# Nanobody mutants against the acyl carrier protein from Myxococcia

This site sets two kinds of chemistry side by side. Part of it is a greasy patch of methionine, leucine, isoleucine and valine, which water covers poorly. Around that patch sit acidic side chains, a few basic ones, and a serine and a threonine that can form hydrogen bonds. A binder has to deal with both at once, and a side chain that suits one part may sit badly a few residues away. The target is an acyl carrier protein, a small helical protein that carries growing acyl chains during fatty acid synthesis.

Target, acyl carrier protein (possibly one domain of a longer protein): MHTDEQIITLFKEAVKEVDTGTKVGDVTMATELSSLGLDSVMTMEVIGVMEEKLNIRFPDEDLATIKRMGDLAGLVRKLS

Starting nanobody (VHH): EVQLVESGGGLVQAGGSLRLSCVASGITSPLVAMAWYRQPPGNERDWVATIFLDILSYADSVKGRFTVSRDNAKNTLYLQMNSLEPEDTATYYCWDYRRKIWGQGTLVTVSS

In silico complex, binder last:
């Protein structure tokens, strides 16, 4: 359904939608979300935009386990 | 019924420290997106700190002095407040972004 590249693209589009001036660097499945230079409010907003674009709601118990992009990608694939 | 209950407020001298707790009850899923806000007497409620996915954010006025943390085993959000100043006097509230609920507040008074 979604490739790693497609999920990274969606994430970057969500970042731009939240704040057009914010750039994230190279992102891989191993990249920790905490390393991207986004504060917690912005990160939460980015997740919300992804939920909207995918028409899904990430369960809180799954969100609580996310640490890196690969975890987010797995959750996207599971729910879409 | 889900409730957030803050505690740990009180009277403290300038330069002192307090640790606030916000205990969530009636929840069936963990705390993931939480914040502390404060309302100084006669003023609007101001954002203090947010924790999401172990990523932290702080208002400029509290950076380096306050630390937000979470213990999901205890369904508790914490705010460690150090180097308190009279301007930190306020009622402190926890906020759950996902459940859209407030706690009842706990009063912190910092005397000069």
């Amino acid at each position: 359904m979604h490739t790693d590249e497609q999920i990274i693209t969606l994430f970057k589009e969500a970042v731009k939608e939240v704040d057009t001036g914010t750039k994230v660097g190279d992102v891989t499945m191993a990249t920790e979300l905490s390393s991207l230079g986004l504060d917690s409010v912005m990160t939460m907003e980015v997740i919300g935009v992804m939920e909207e674009k995918l028409n899904i709601r990430f369960p809180d118990e799954d969100l609580a386990t996310i640490k890196r992009m690969g975890d987010l990608a797995g959750l996207v694939r599971k729910l879409s | 019924e889900v409730q957030l209950v803050e505690s740990g407020g009180g009277l403290v001298q300038a330069g002192g420290s307090l640790r606030l707790s916000c205990v969530a009850s009636g929840i069936t899923s963990p705390l993931v997106a939480m914040a502390w806000y404060r309302q100084p007497p006669g003023n609007e409620r101001d954002w203090v700190a947010t924790i999401f996915l172990d990523i932290l954010s702080y208002a400029d006025s509290v950076k380096g002095r306050f630390t937000v943390s979470r213990d999901n085993a205890k369904n508790t959000l914490y705010l460690q407040m150090n180097s308190l100043e009279p301007e930190d006097t306020a009622t402190y509230y926890c906020w759950d972004y996902r459940r859209k609920i407030w706690g009842q507040g706990t009063l912190v008074t910092v005397s000069s």

Both chains are numbered sequentially from the first residue shown, so the nanobody numbers do not follow an antibody scheme. Every structure and every outcome on this page is computed; nothing here has been measured.

On the target, helices supply S40, V41, T43, M44, I47, E51, D60, E61, L63 and A64, while loops supply D39, R57, F58, I66 and K67. In the starting nanobody, CDR1 places P30 and V32 near D60 and A64. CDR2 runs across S40 and the greasy patch. In CDR3, Y97 meets M44, and R98 reaches the acids E51 and D60. Each mutant below carries one mutation and is compared with the template, the best design so far.

Mutant 1, S57P. Binder S57 sits in CDR2 and hydrogen-bonds to the target's S40 in several ways, through both its backbone and its side chain. The mutation replaces it with a rigid residue that has no hydroxyl. Predicted binding is much weaker, and the model no longer places the new residue reliably against the target. Losing the serine's polar side chain probably contributes. The template is unchanged.

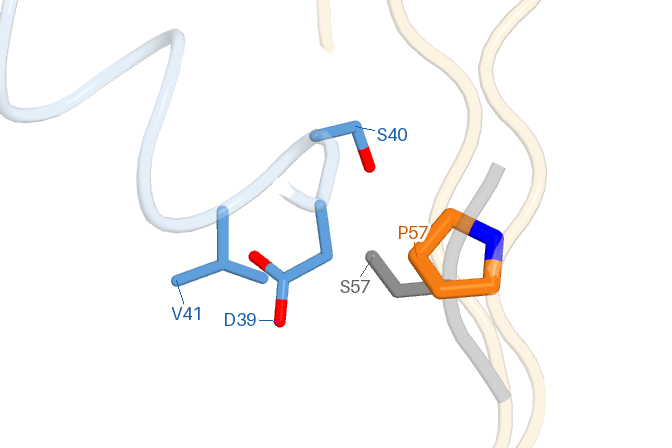
The S57P mutation in close-up, with the old side chain gray, the new one orange, and target residues D39, S40 and V41 blue. These views use one predicted model apiece and draw its polar contacts as dashes; only those that persist from model to model count as bonds in the text.

Mutant 2, F52V. Binder F52, in CDR2, lies against S40, T43, M44 and I47 of the target. Valine is also hydrophobic, but smaller and not aromatic. The mutant comes out weaker in predicted binding. V52 still meets S40, T43 and M44 but no longer reaches I47, and the neighboring T50 gains contact with S40. The smaller side chain likely covers less of the greasy patch. F52 stays in the template.

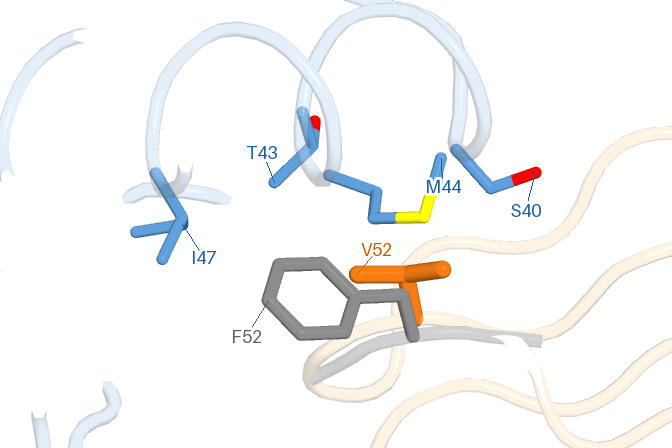
The F52V mutation beside target residues S40, T43, M44 and I47.

Mutant 3, L56N. Binder L56 is a CDR2 residue at the edge of the interface, with only a slight touch on the target's S40. Asparagine swaps its greasy side chain for a polar one. Predicted binding is about the same. N56 touches S40 just as lightly, so a change of polarity here probably has little to act on. L56 remains.

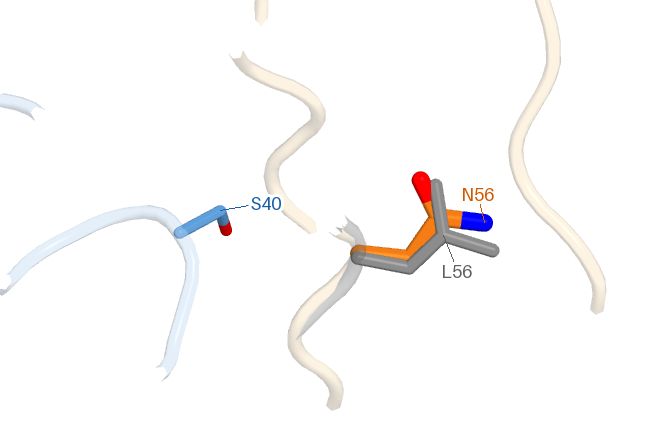
The L56N mutation near target residue S40.

Mutant 4, L56I. The same edge position, with the same light touch on S40, now receives isoleucine, which has the same size and greasiness as leucine but a different branching. Predicted binding is stronger. The contact with S40 is as slight as before, so the contacts do not explain the gain. I56 is carried forward into the template.

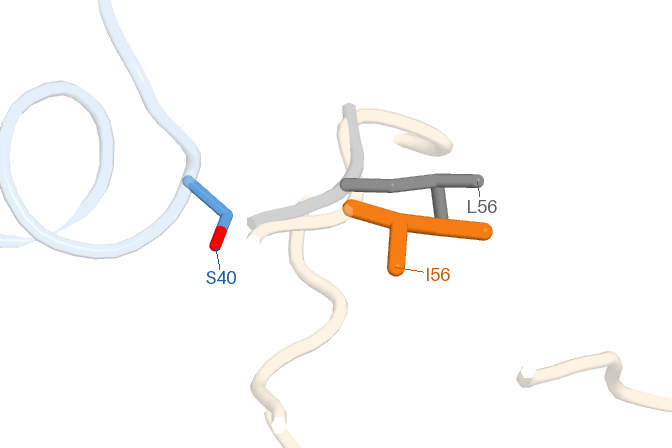
The L56I mutation near target residue S40.

Mutant 5, L53S. Binder L53, in CDR2, makes light contact with the target's L33, T43, L63 and I66. Serine is small and polar. The result is weaker predicted binding. S53 hydrogen-bonds to the backbone of A64, but the greasy contacts are gone; elsewhere, P30 loses A64 and I55 loses S34. A single hydrogen bond probably does not make up for the lost hydrophobic contact. L53 stays.

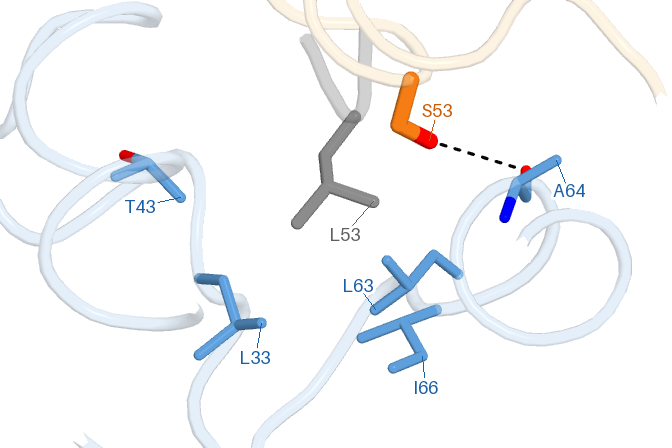
The L53S mutation among target residues L33, T43, L63, A64 and I66.

Mutant 6, S57E. This mutation returns to the serine that hydrogen-bonds to S40 and replaces it with a longer, negatively charged side chain. Predicted binding is weaker. All the hydrogen bonds to S40 disappear, and E57 rests against the target's D39 instead, while R98 loses some of its contact with D60. Exchanging those hydrogen bonds for a place beside another acid is a likely cost. S57 is kept.

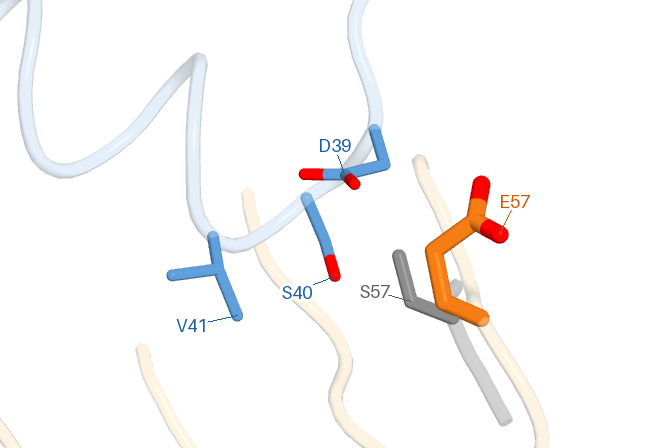
The S57E mutation beside target residues D39, S40 and V41.

Mutant 7, V32S. Binder V32, in CDR1, sits against D60 and A64 of the target. Serine is smaller and can form a hydrogen bond, which might seem to suit an acid. Predicted binding drops a long way. S32 does hydrogen-bond to D60, and S29 gains contact with E61, but the contact with A64 is lost. The loss of hydrophobic surface probably outweighs the new polar contact. V32 stays in the template.

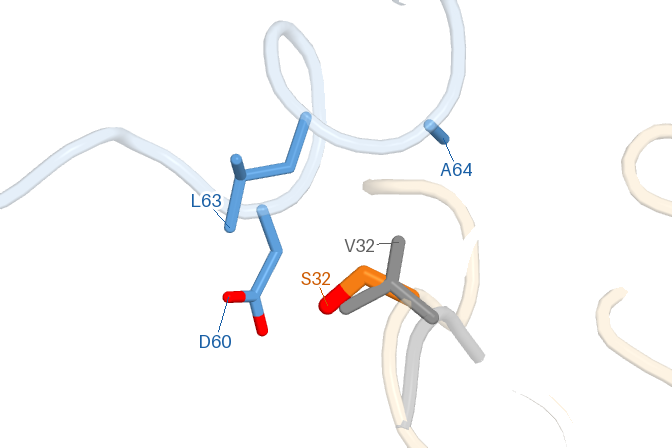
The V32S mutation near target residues D60, L63 and A64.

Mutant 8, I55M. Binder I55, in CDR2, touches S34, D39, S40 and T43 of the target. Methionine keeps the position hydrophobic but is longer and unbranched. Stronger binding is predicted. M55 keeps S34, S40 and T43 and gives up D39. No new contact appears, so the contacts leave the improvement unexplained. M55 joins I56 in the template.

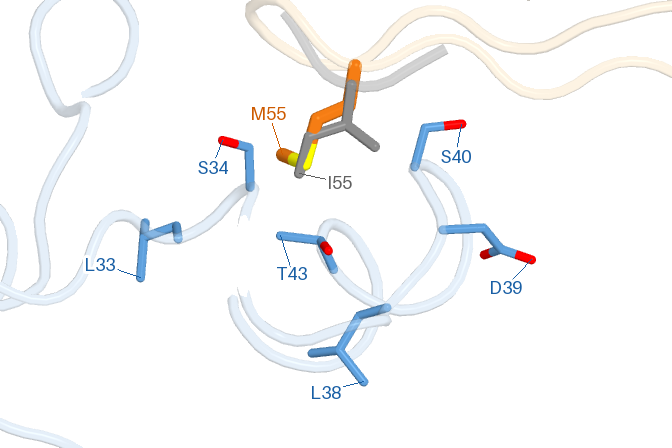
The I55M mutation with target residues L33, S34, L38, D39, S40 and T43.

Mutant 9, A33Y. Binder A33 is a small CDR1 residue in contact with the target's M44. Tyrosine brings a large aromatic ring with a hydroxyl. The mutant is predicted to bind much more weakly. Y33 still meets M44, but L53 loses its contact with L63. The extra bulk may disturb its surroundings more than it helps. A33 remains.

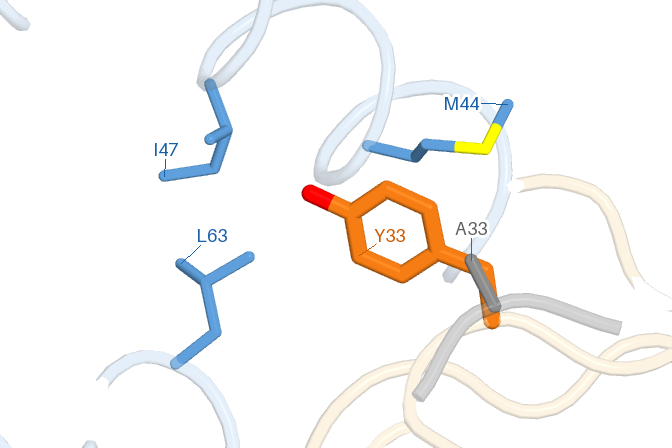
The A33Y mutation near target residues M44, I47 and L63.

Mutant 10, T50H. Binder T50, in CDR2, makes a backbone hydrogen bond to the target's S40 and touches V41. Histidine is larger, with a polar aromatic ring. Predicted binding is stronger. H50 now hydrogen-bonds to S40 through its side chain and covers S40, V41 and M44, while R99 in CDR3 forms a salt bridge with D60. The larger ring probably helps by combining polar and greasy contact. H50 is carried forward, alongside I56 and M55.

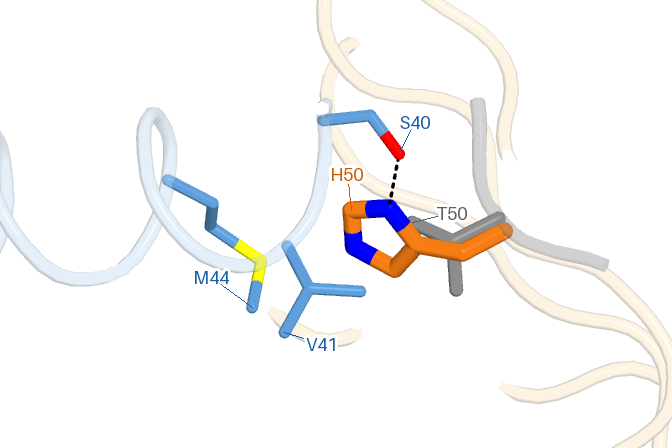
The T50H mutation with target residues S40, V41 and M44.

Mutant 11, S57H. At the serine bonded to S40, histidine offers a bulkier side chain that is still polar. Predicted binding is weaker. H57 leaves S40 and lies against D39, much as glutamate does at this position. Since both larger residues lose the hydrogen bonds to S40, that loss is a more likely common cause than charge alone. The template keeps S57.

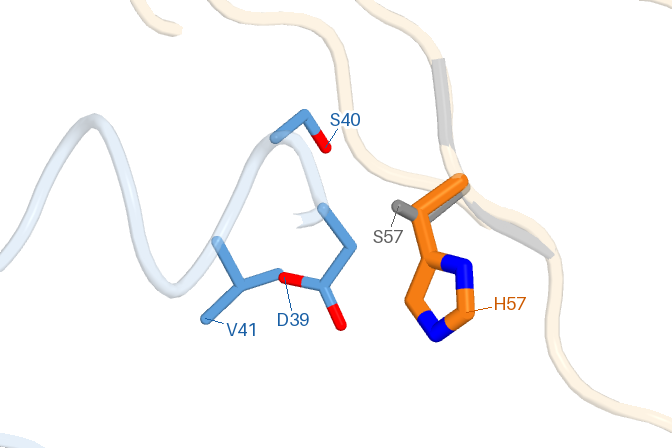
The S57H mutation beside target residues D39, S40 and V41.

Mutant 12, V32H. The CDR1 valine against D60 and A64 gives way to histidine, which is larger and polar. Much weaker binding is predicted. H32 hydrogen-bonds to D60 and reaches L63, and L53 gains A64, but V32's own contact with A64 is gone and A33 loses M44. As with serine here, a hydrogen bond to D60 does not appear to repay the loss of a compact greasy side chain. V32 stays.

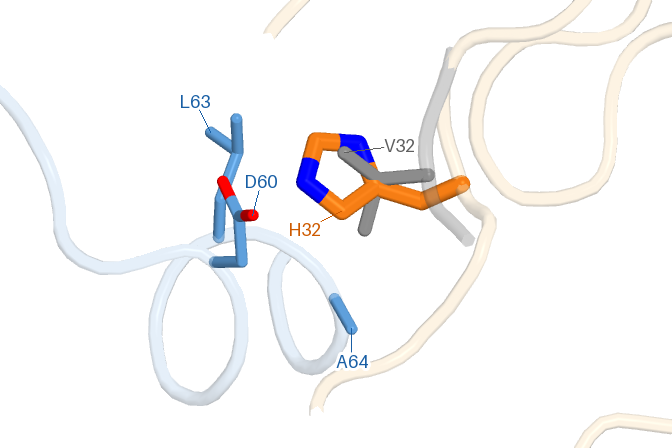
The V32H mutation near target residues D60, L63 and A64.

Mutant 13, R98Y. Binder R98, in CDR3, forms salt bridges with the target's E51 and D60 and hydrogen bonds involving R57 and the backbone of F58, despite lying close to the like charge of R57. Tyrosine removes the positive charge and adds an aromatic ring. Predicted binding is weaker. Y98 settles on L63 and all of the arginine's contacts vanish; V32, A33 and F52 each lose a contact as well, though V32 gains L63 and H50 gains a backbone hydrogen bond to S40. Losing the charge opposite two acids is the likely reason. R98 is retained.

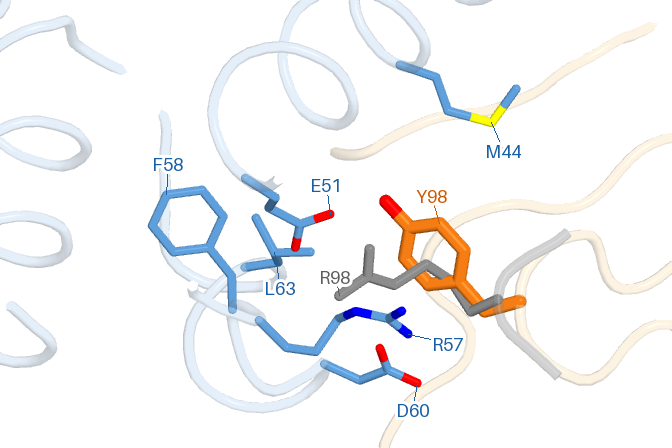
The R98Y mutation among target residues M44, E51, R57, F58, D60 and L63.

Mutant 14, S57G. Glycine removes the whole side chain of the serine that hydrogen-bonds to S40. The effect is much weaker predicted binding. G57 keeps only a faint touch on S40, H50 loses its contact with S40 and M44, and R98 loses some of its hold on D60. The missing hydroxyl probably matters, though several contacts change together. S57 stays.

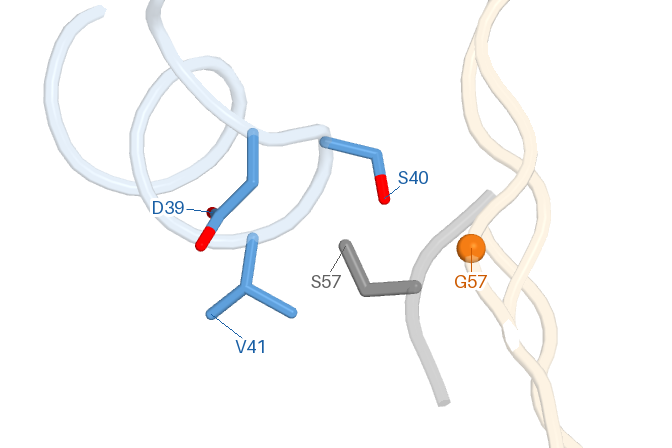
The S57G mutation beside target residues D39, S40 and V41.

Mutant 15, F52L. In the current template, F52 covers S40, T43, M44, I47 and L63. Leucine is greasy too, but lacks the aromatic ring. Predicted binding is much weaker, and the model gives no reliable placement for L52. With no trustworthy contacts to compare, the loss of the ring is only a plausible cause. F52 is kept.

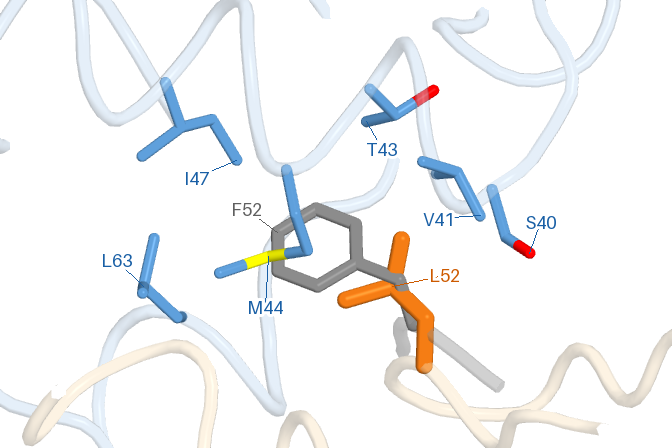
The F52L mutation with target residues S40, V41, T43, M44, I47 and L63.

Mutant 16, S29T. Binder S29, in CDR1, grazes the target's D60 and E61. Threonine keeps the hydroxyl and adds a methyl group. Predicted binding does not change appreciably. T29 grazes the same two acids, which fits so small a change at so light a contact. The template keeps S29.

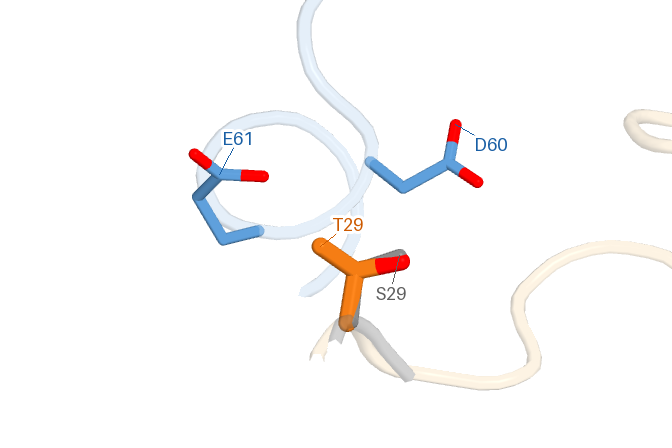
The S29T mutation near target residues D60 and E61.

Mutant 17, R98K. Lysine keeps the positive charge of R98, which in the template serves E51 and D60 and hydrogen-bonds around R57 and F58. Predicted binding is much weaker. K98 holds its salt bridge with D60 but loses E51 and the hydrogen bonds at R57 and F58; A33 also loses M44, and F52 loses L63. Charge alone therefore seems insufficient. Why lysine fares worse than tyrosine is not clear from the contacts. R98 stays.

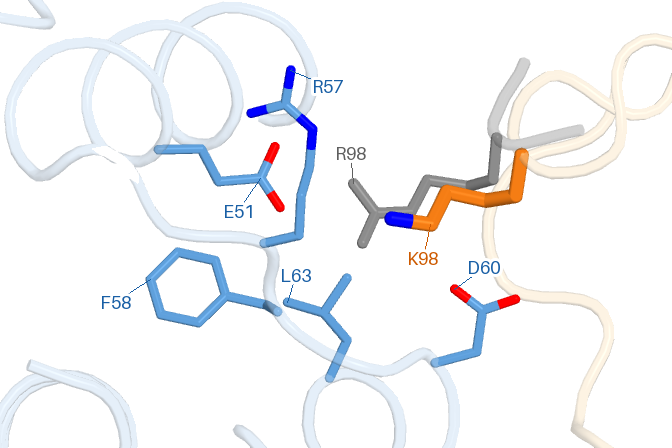
The R98K mutation among target residues E51, R57, F58, D60 and L63.

The best design overall is the template with L56I, I55M and T50H, and its predicted binding is much stronger than that of the starting nanobody. Its model also shows D54 in a salt bridge with the target's K67, a contact not seen in the starting model and not traceable to any one mutation.

Final nanobody: EVQLVESGGGLVQAGGSLRLSCVASGITSPLVAMAWYRQPPGNERDWVAHIFLDMISYADSVKGRFTVSRDNAKNTLYLQMNSLEPEDTATYYCWDYRRKIWGQGTLVTVSS

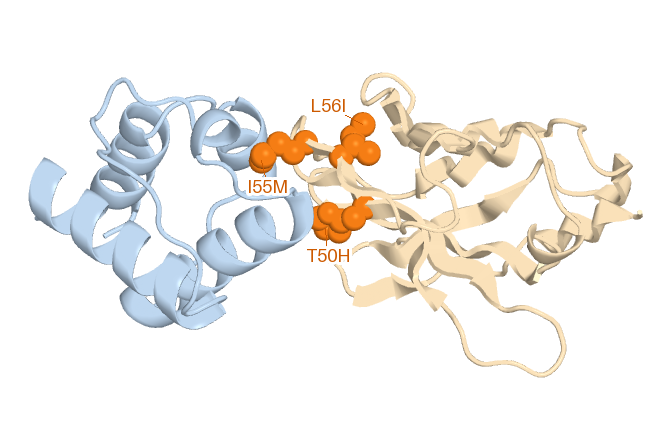
The whole final complex, with the target pale blue, the binder pale orange, and the side chains that differ from the starting design shown as orange spheres.

## What this target wants from a binder

The predictions favor a CDR2 that joins polar contact at S40 to broad greasy cover beside it. Position 57 wants serine: proline, glycine, glutamate and histidine all lose its hydrogen bonds to S40 and all weaken predicted binding. Position 52 wants phenylalanine over the patch around M44 and I47, since neither valine nor leucine replaces it. Position 53 favors leucine over serine, and position 50 favors histidine over threonine, probably because it adds contact while still hydrogen-bonding to S40.

In CDR1, position 32 wants a compact hydrophobic residue. Serine and histidine both gain a hydrogen bond to D60 and still fare much worse, so an acid nearby is not enough reason to place a polar group there. Position 33 favors small alanine over bulky tyrosine. In CDR3, position 98 wants arginine, whose contacts with E51, D60, R57 and F58 neither lysine nor tyrosine reproduces.

Some preferences are less well understood. Methionine at 55 and isoleucine at 56 are favored without any contact that explains why, and position 29 accepts serine or threonine equally. What to avoid is clearer: breaking the hydrogen bonds to S40, trimming the greasy side chains over the patch, and trusting one new hydrogen bond to pay for lost hydrophobic contact.